# Shaping a nanobody against YosR

The nanobody in this example covers a patch of loops and adjoining helix on YosR, an SPbeta prophage-derived thioredoxin-like protein from Bacillus subtilis. This surface offers nonpolar side chains for packing and exposed backbone for hydrogen bonding. All structures and binding effects described here are computed predictions, not experimental measurements.

Target sequence: MRLIKLEQPNCNPCKMVSNYLEQVNIQFETVDVTQEPEVAARFGVMGVPVTILLSDQGEEVNRSVGFKPNELDELLKELR

Starting nanobody: QWQLVESGGGLVQAGGSLRLSCTASGFTISDYNLGWYRQTAGNEREWVALITSSGYTGYADSVKGRFTISRDNAKNTVYLQMNSLKPEDTAVYYCTASLFFVFDGEDFYWGQGTPVTVSS

Residues are numbered sequentially along each chain, without an antibody numbering scheme. Every replacement is in the binder, and each variant is built from and compared with the current lead, initially the starting nanobody.

## The CDR2 and CDR3 loops

In our computational screen, Y56H/F101L is predicted to probably weaken binding. In the lead, Tyr56 of CDR2 rests against target Pro37 and Glu38, while Phe101 of CDR3 meets target Met46 and forms a backbone hydrogen bond with Val48. The variant cannot be placed reliably on the target. Both side chains shrink, so lost packing at either is a plausible cause.

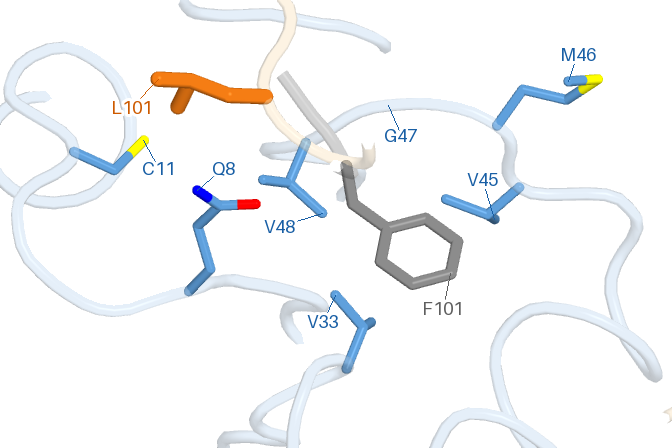
F101L near target Met46 and Val48, with the old side chain in gray, the new one in orange and target residues in blue. Dashes in these pictures mark polar contacts in a single prediction; a bond that most other predictions lack is treated as absent in the text.

The variant S54R/L99D/F100R/G105R is modelled to bind more weakly than the current lead. Binder Ser54 and Phe100 only graze the target, and Leu99 and Gly105 make no lasting contact. No dependable complex emerges, perhaps because three new charges in CDR3 disturb a loop that faces a largely nonpolar patch.

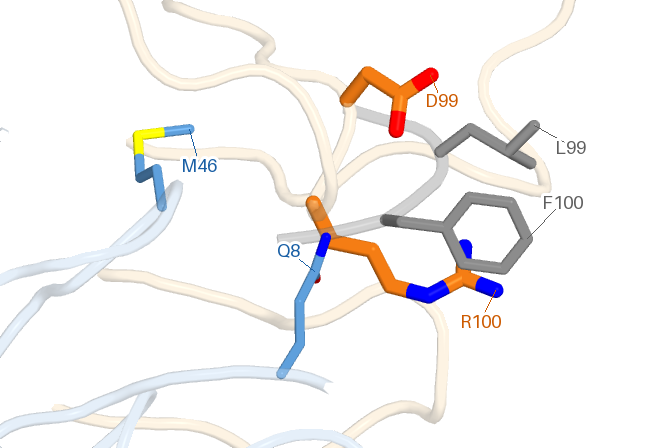
F100R and L99D, with target Gln8 and Met46.

Should the binder carry V102P/F103H, its predicted affinity rises slightly. Binder Val102 lay against target Gln8, and Phe103 against Gly47, Val48, Val65 and Gly66. Now His103 meets target Cys11, and Pro102 takes over backbone hydrogen bonding to Val48 from binder residues 101 and 103. Proline may steady this arrangement, though the two replacements cannot be judged separately. Both are carried forward.

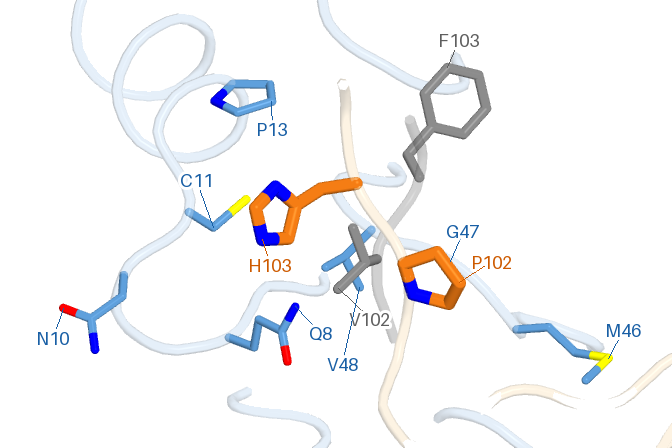
V102P and F103H, with target Gln8, Cys11 and Val48.

Put simply, Y56R/G58F/F101G/P102T is expected to make the binder hold far less tightly. The lead's Phe101 nestles among target Val33, Ala40, Val45, Met46 and Val48, and glycine has no side chain to fill that hollow. This could explain why no convincing complex forms, but the variant also loses Pro102 and Tyr56 and adds bulk near target Ala41.

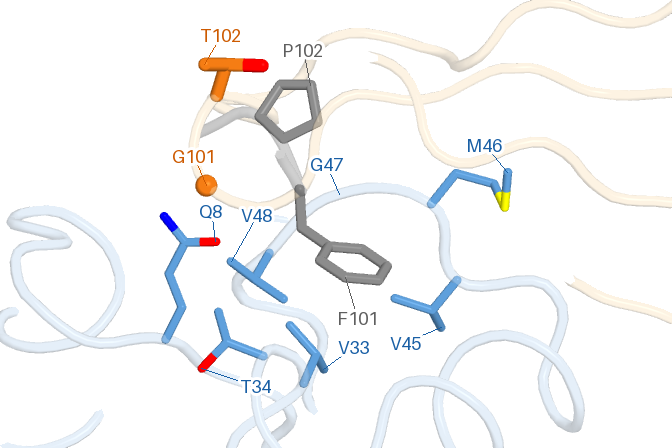
F101G and P102T, with target Val33, Val45, Met46 and Val48.

In the screen, L34M/S54R/F100G/F101W is predicted to strengthen binding greatly. Binder Trp101 keeps the contacts of phenylalanine, extends to target Thr34, Pro37 and Gly47, and hydrogen bonds to the Val45 backbone, as its ring NH allows. Arg54 in CDR2 settles against target Pro37, while Met34 in CDR1 and Gly100 in CDR3 only brush Met46. Tryptophan is the conspicuous change, but this comparison cannot assign credit. All four replacements enter the lead.

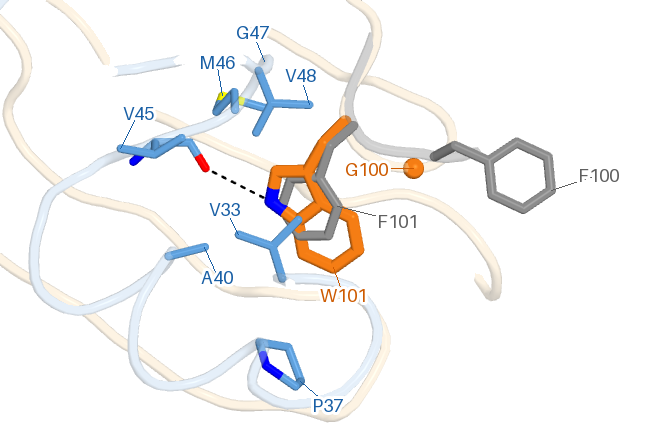
F101W and F100G, with target Val33, Pro37, Val45 and Met46.

## Around target Met46

With S98V/H103I in CDR3, the binder is computed to bind about as strongly as the current lead, which is retained. Val98 trades serine's hydrogen bond to the target Met46 backbone for nonpolar contact, and Ile103 reaches target Cys11 as well as Pro13. Binder Tyr37 gains contact with Met46, and Asp104 with Pro13 and the Val48 backbone, while Trp101 loses Gly47. The gains and losses appear to cancel.

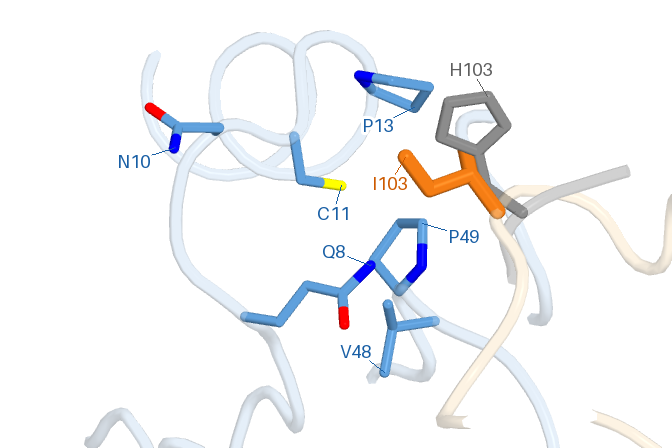
H103I, with target Cys11 and Pro13.

Should the binder carry T52G/G58M/G100I/W101Y, its predicted affinity falls sharply. In the lead, Thr52 lies against target Pro37, Trp101 fills the hollow, and both glycines sit close to the target surface. The variant has no well-defined placement. Trimming two contacting side chains while enlarging two glycines may spoil the fit in several places.

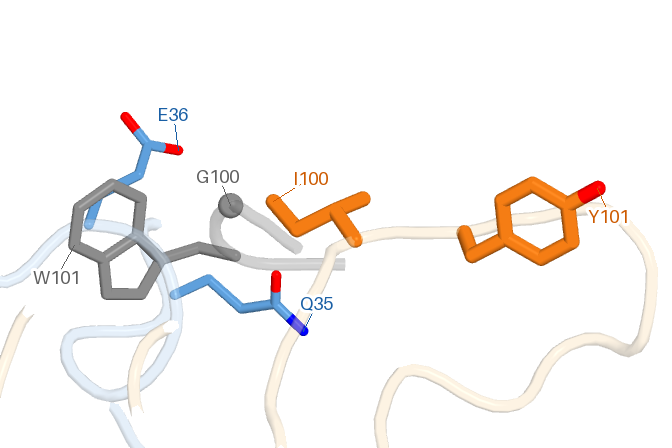
W101Y and G100I, with target Gln35 and Glu36 and the old binder superimposed on the new pose.

Put simply, F108D is expected to loosen the binder's hold greatly. Phe108 in CDR3 lies against target Met46, and with aspartate there the model finds no reliable complex. Aromatic rings pair well with methionine's sulfur-containing side chain, whereas a carboxylate is costly to bury. This single replacement suggests that Met46 needs nonpolar cover here.

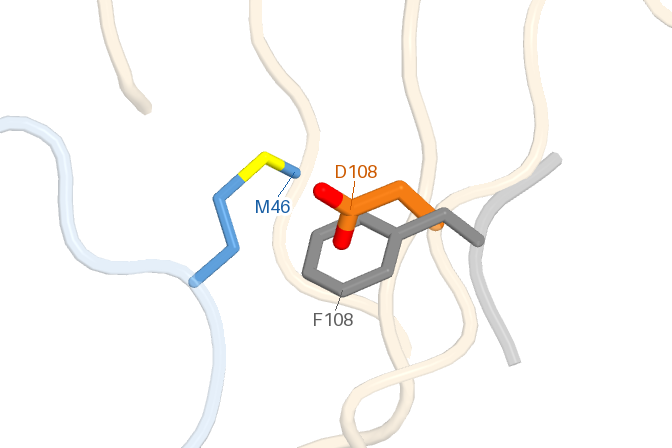
F108D and target Met46, with the old binder superimposed on the new pose.

In our screen, M34Q is predicted to leave binding essentially unchanged, and it is not adopted. Either CDR1 side chain only skims target Met46, which may be why added polarity is tolerated. A new contact between binder His103 and target Cys11 brings no evident benefit.

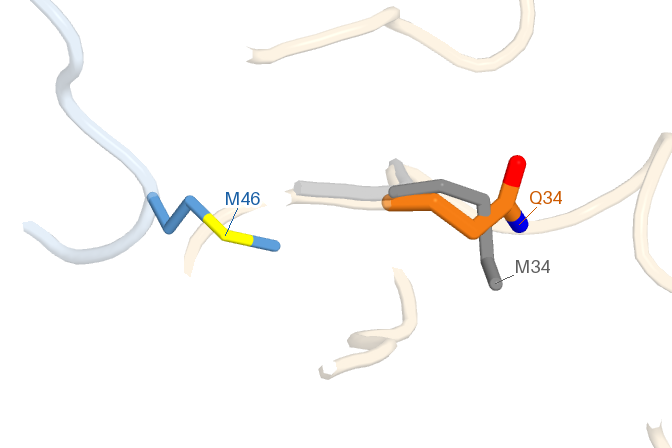
M34Q, with target Met46.

The variant A97W/G100F is modelled to bind far more weakly than the current lead. Both small CDR3 residues lie at the fringe of target Met46, and their enlargement leaves no trustworthy complex. Crowding is a reasonable inference. Earlier leads accommodated Phe100, however, so the damage may owe much to Trp97 or to the combination.

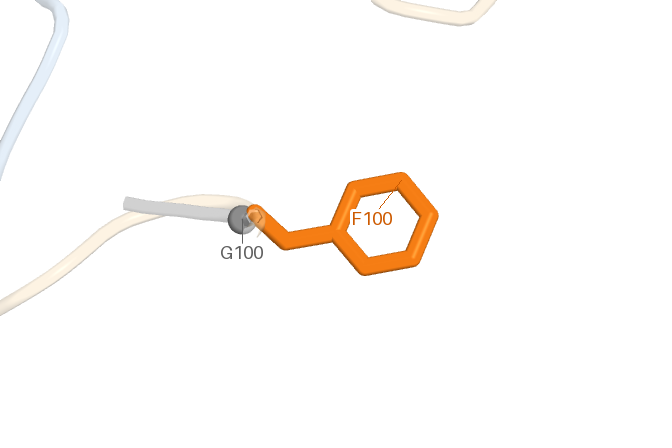
G100F, with no target residue near enough to be drawn.

## The hollow beside target Val33 and its rim

Should the binder carry W101F, its predicted affinity holds about steady, and the lead keeps tryptophan. Phe101 retains the backbone hydrogen bond to target Gln8 and contacts with Val33, Ala40, Met46 and Val48, while binder His103 gains Cys11. Tryptophan's extra reach and its bond to Val45 thus seem dispensable. The earlier large gain probably owes something to the replacements that accompanied F101W.

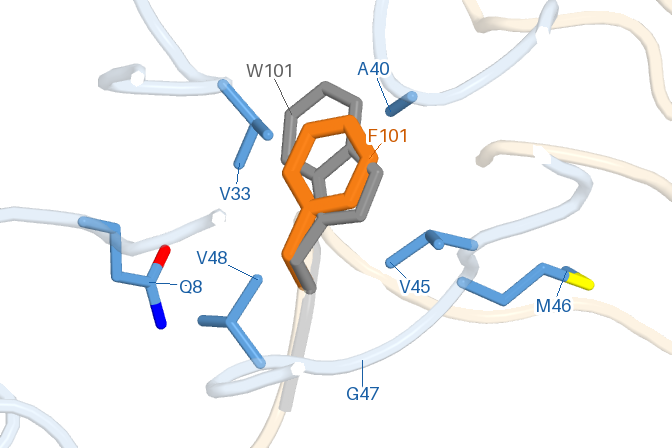
W101F, with target Gln8, Val33, Ala40, Met46 and Val48.

Put simply, R54Q is expected to leave the binder sticking much as before, so Arg54 stays. Both side chains lean on target Pro37, suggesting that their methylene groups suffice for this contact and that positive charge is unnecessary.

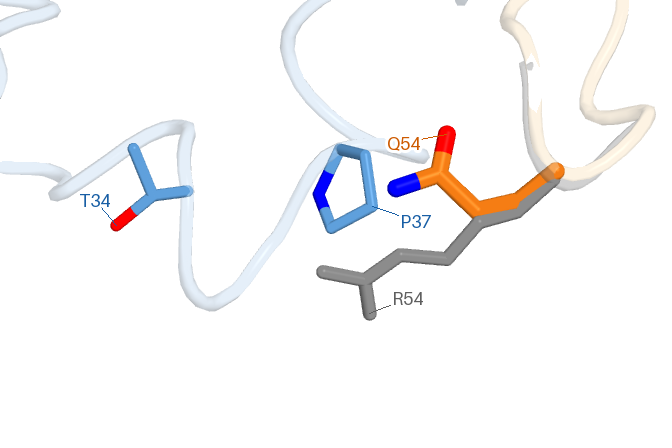
R54Q, with target Thr34 and Pro37.

In the screen, N33W/M34V is predicted to weaken binding severely. Both CDR1 residues make only glancing contact with target Met46 in the lead, so lost contacts do not explain why the variant lacks a clear placement. The bulky ring or the branched valine might distort the neighbouring loops.

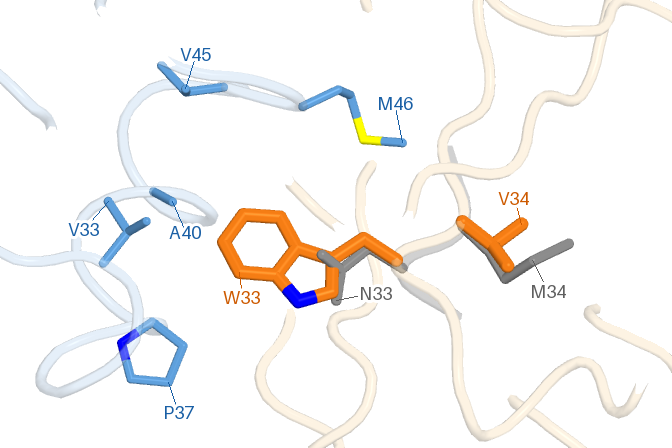
N33W and M34V, with target Val33, Pro37 and Met46.

With W101V, the binder is computed to bind far more weakly than the current lead, and no credible complex remains. Valine is hydrophobic but presumably too short to span the hollow between target Val33, Ala40 and Val48. Set beside the tolerated phenylalanine, this result points to a need for a large ring.

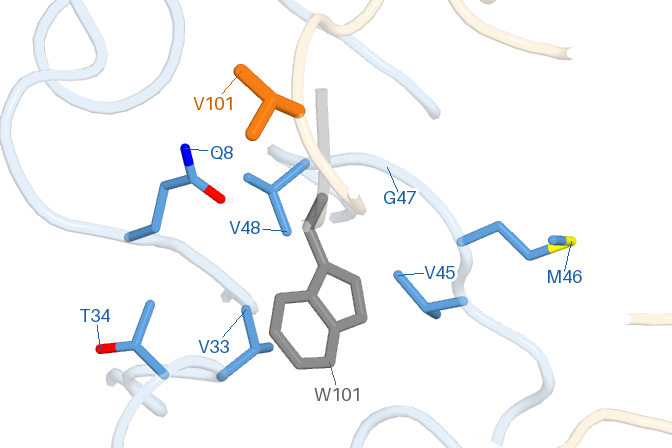
W101V, with target Val33, Val45, Met46 and Val48.

Should the binder carry M34I/G58Q/W101Y/P102M, its predicted affinity drops steeply. The lead's Trp101 occupies the hollow and Pro102 bonds to the target Val48 backbone, but the variant's contacts are uncertain. Tyrosine's hydroxyl may suit the hollow poorly, or losing proline may loosen the loop. Both Tyr101 variants also replace Gly58, among other residues, so tyrosine cannot be singled out.

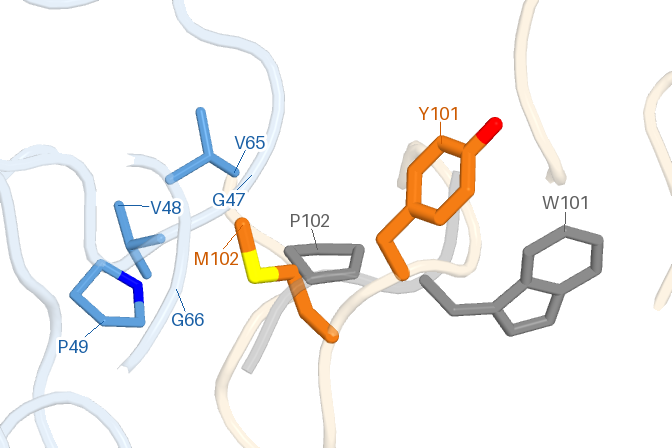
W101Y and P102M, with target Gly47, Val48 and Pro49 and the old binder superimposed on the new pose.

## The returning side of CDR3

Put simply, F108Y is expected to leave the binder holding about as tightly as before, and Phe108 is retained. Tyr108 preserves ring contact with target Met46 and adds hydrogen bonds to the backbone of Met46 and Gly47. These may merely repay the cost of taking the hydroxyl out of water. Together with F108D, this suggests that the ring is what matters.

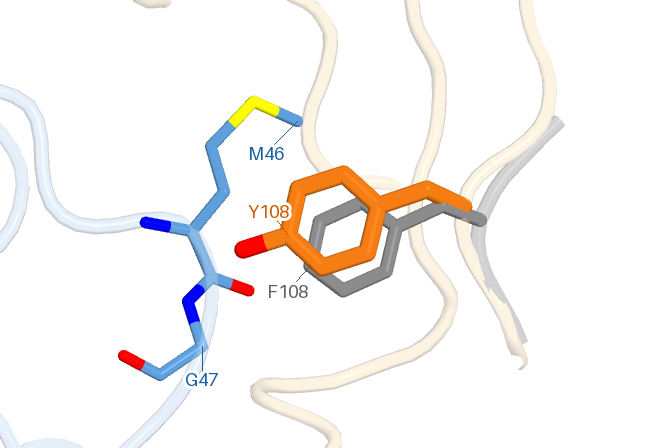
F108Y, with target Met46 and Gly47.

In our computational screen, G105P is predicted to strengthen binding greatly, and the variant becomes the lead. Neither glycine nor proline here makes lasting contact with the target, although the backbone hydrogen bond to target Val48 shifts from binder Pro102 to Trp101. Direct contact cannot explain the gain. Proline restricts backbone rotation and may hold CDR3 closer to its bound shape.

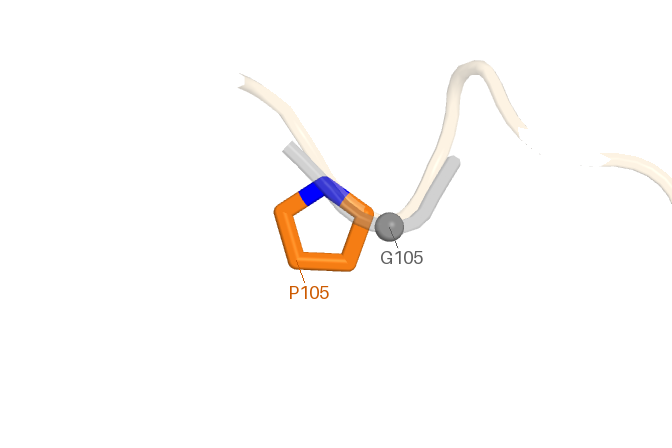
G105P, with no target residue near enough to be drawn.

## The whole interface

The best design overall carries L34M/S54R/F100G/F101W/V102P/F103H/G105P. It is predicted to bind far more strongly than the starting nanobody, and its interface is modelled with confidence.

Final sequence: QWQLVESGGGLVQAGGSLRLSCTASGFTISDYNMGWYRQTAGNEREWVALITSRGYTGYADSVKGRFTISRDNAKNTVYLQMNSLKPEDTAVYYCTASLGWPHDPEDFYWGQGTPVTVSS

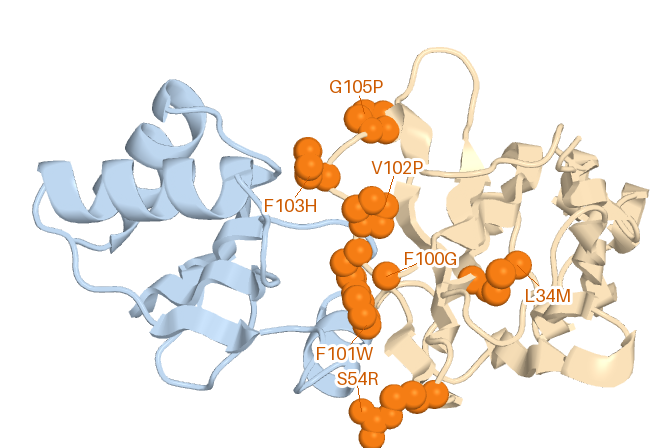
The final complex, with the target in pale blue, the binder in pale orange and side chains that differ from the start as orange spheres.

The predictions favor a binder with two aromatic anchors: tryptophan or phenylalanine at position 101, in the hollow lined by target Val33, Ala40, Met46 and Val48, and phenylalanine or tyrosine at 108, against Met46. Binder Leu50 and Thr96 also surround that methionine, and Trp47 meets target Gly44, though these three were never varied. At the rim, binder Tyr56 covers target Pro37 and Glu38, and either arginine or glutamine serves at 54.

They also favor a CDR3 that pairs with the target Val48 backbone, with proline at 105 and, less certainly, at 102. The clearest things to avoid are a short side chain such as valine at 101 and aspartate at 108. Added bulk at binder positions 33, 58, 97 and 100, or several new charges in CDR3, also looks unfavorable, although that evidence comes only from combined replacements.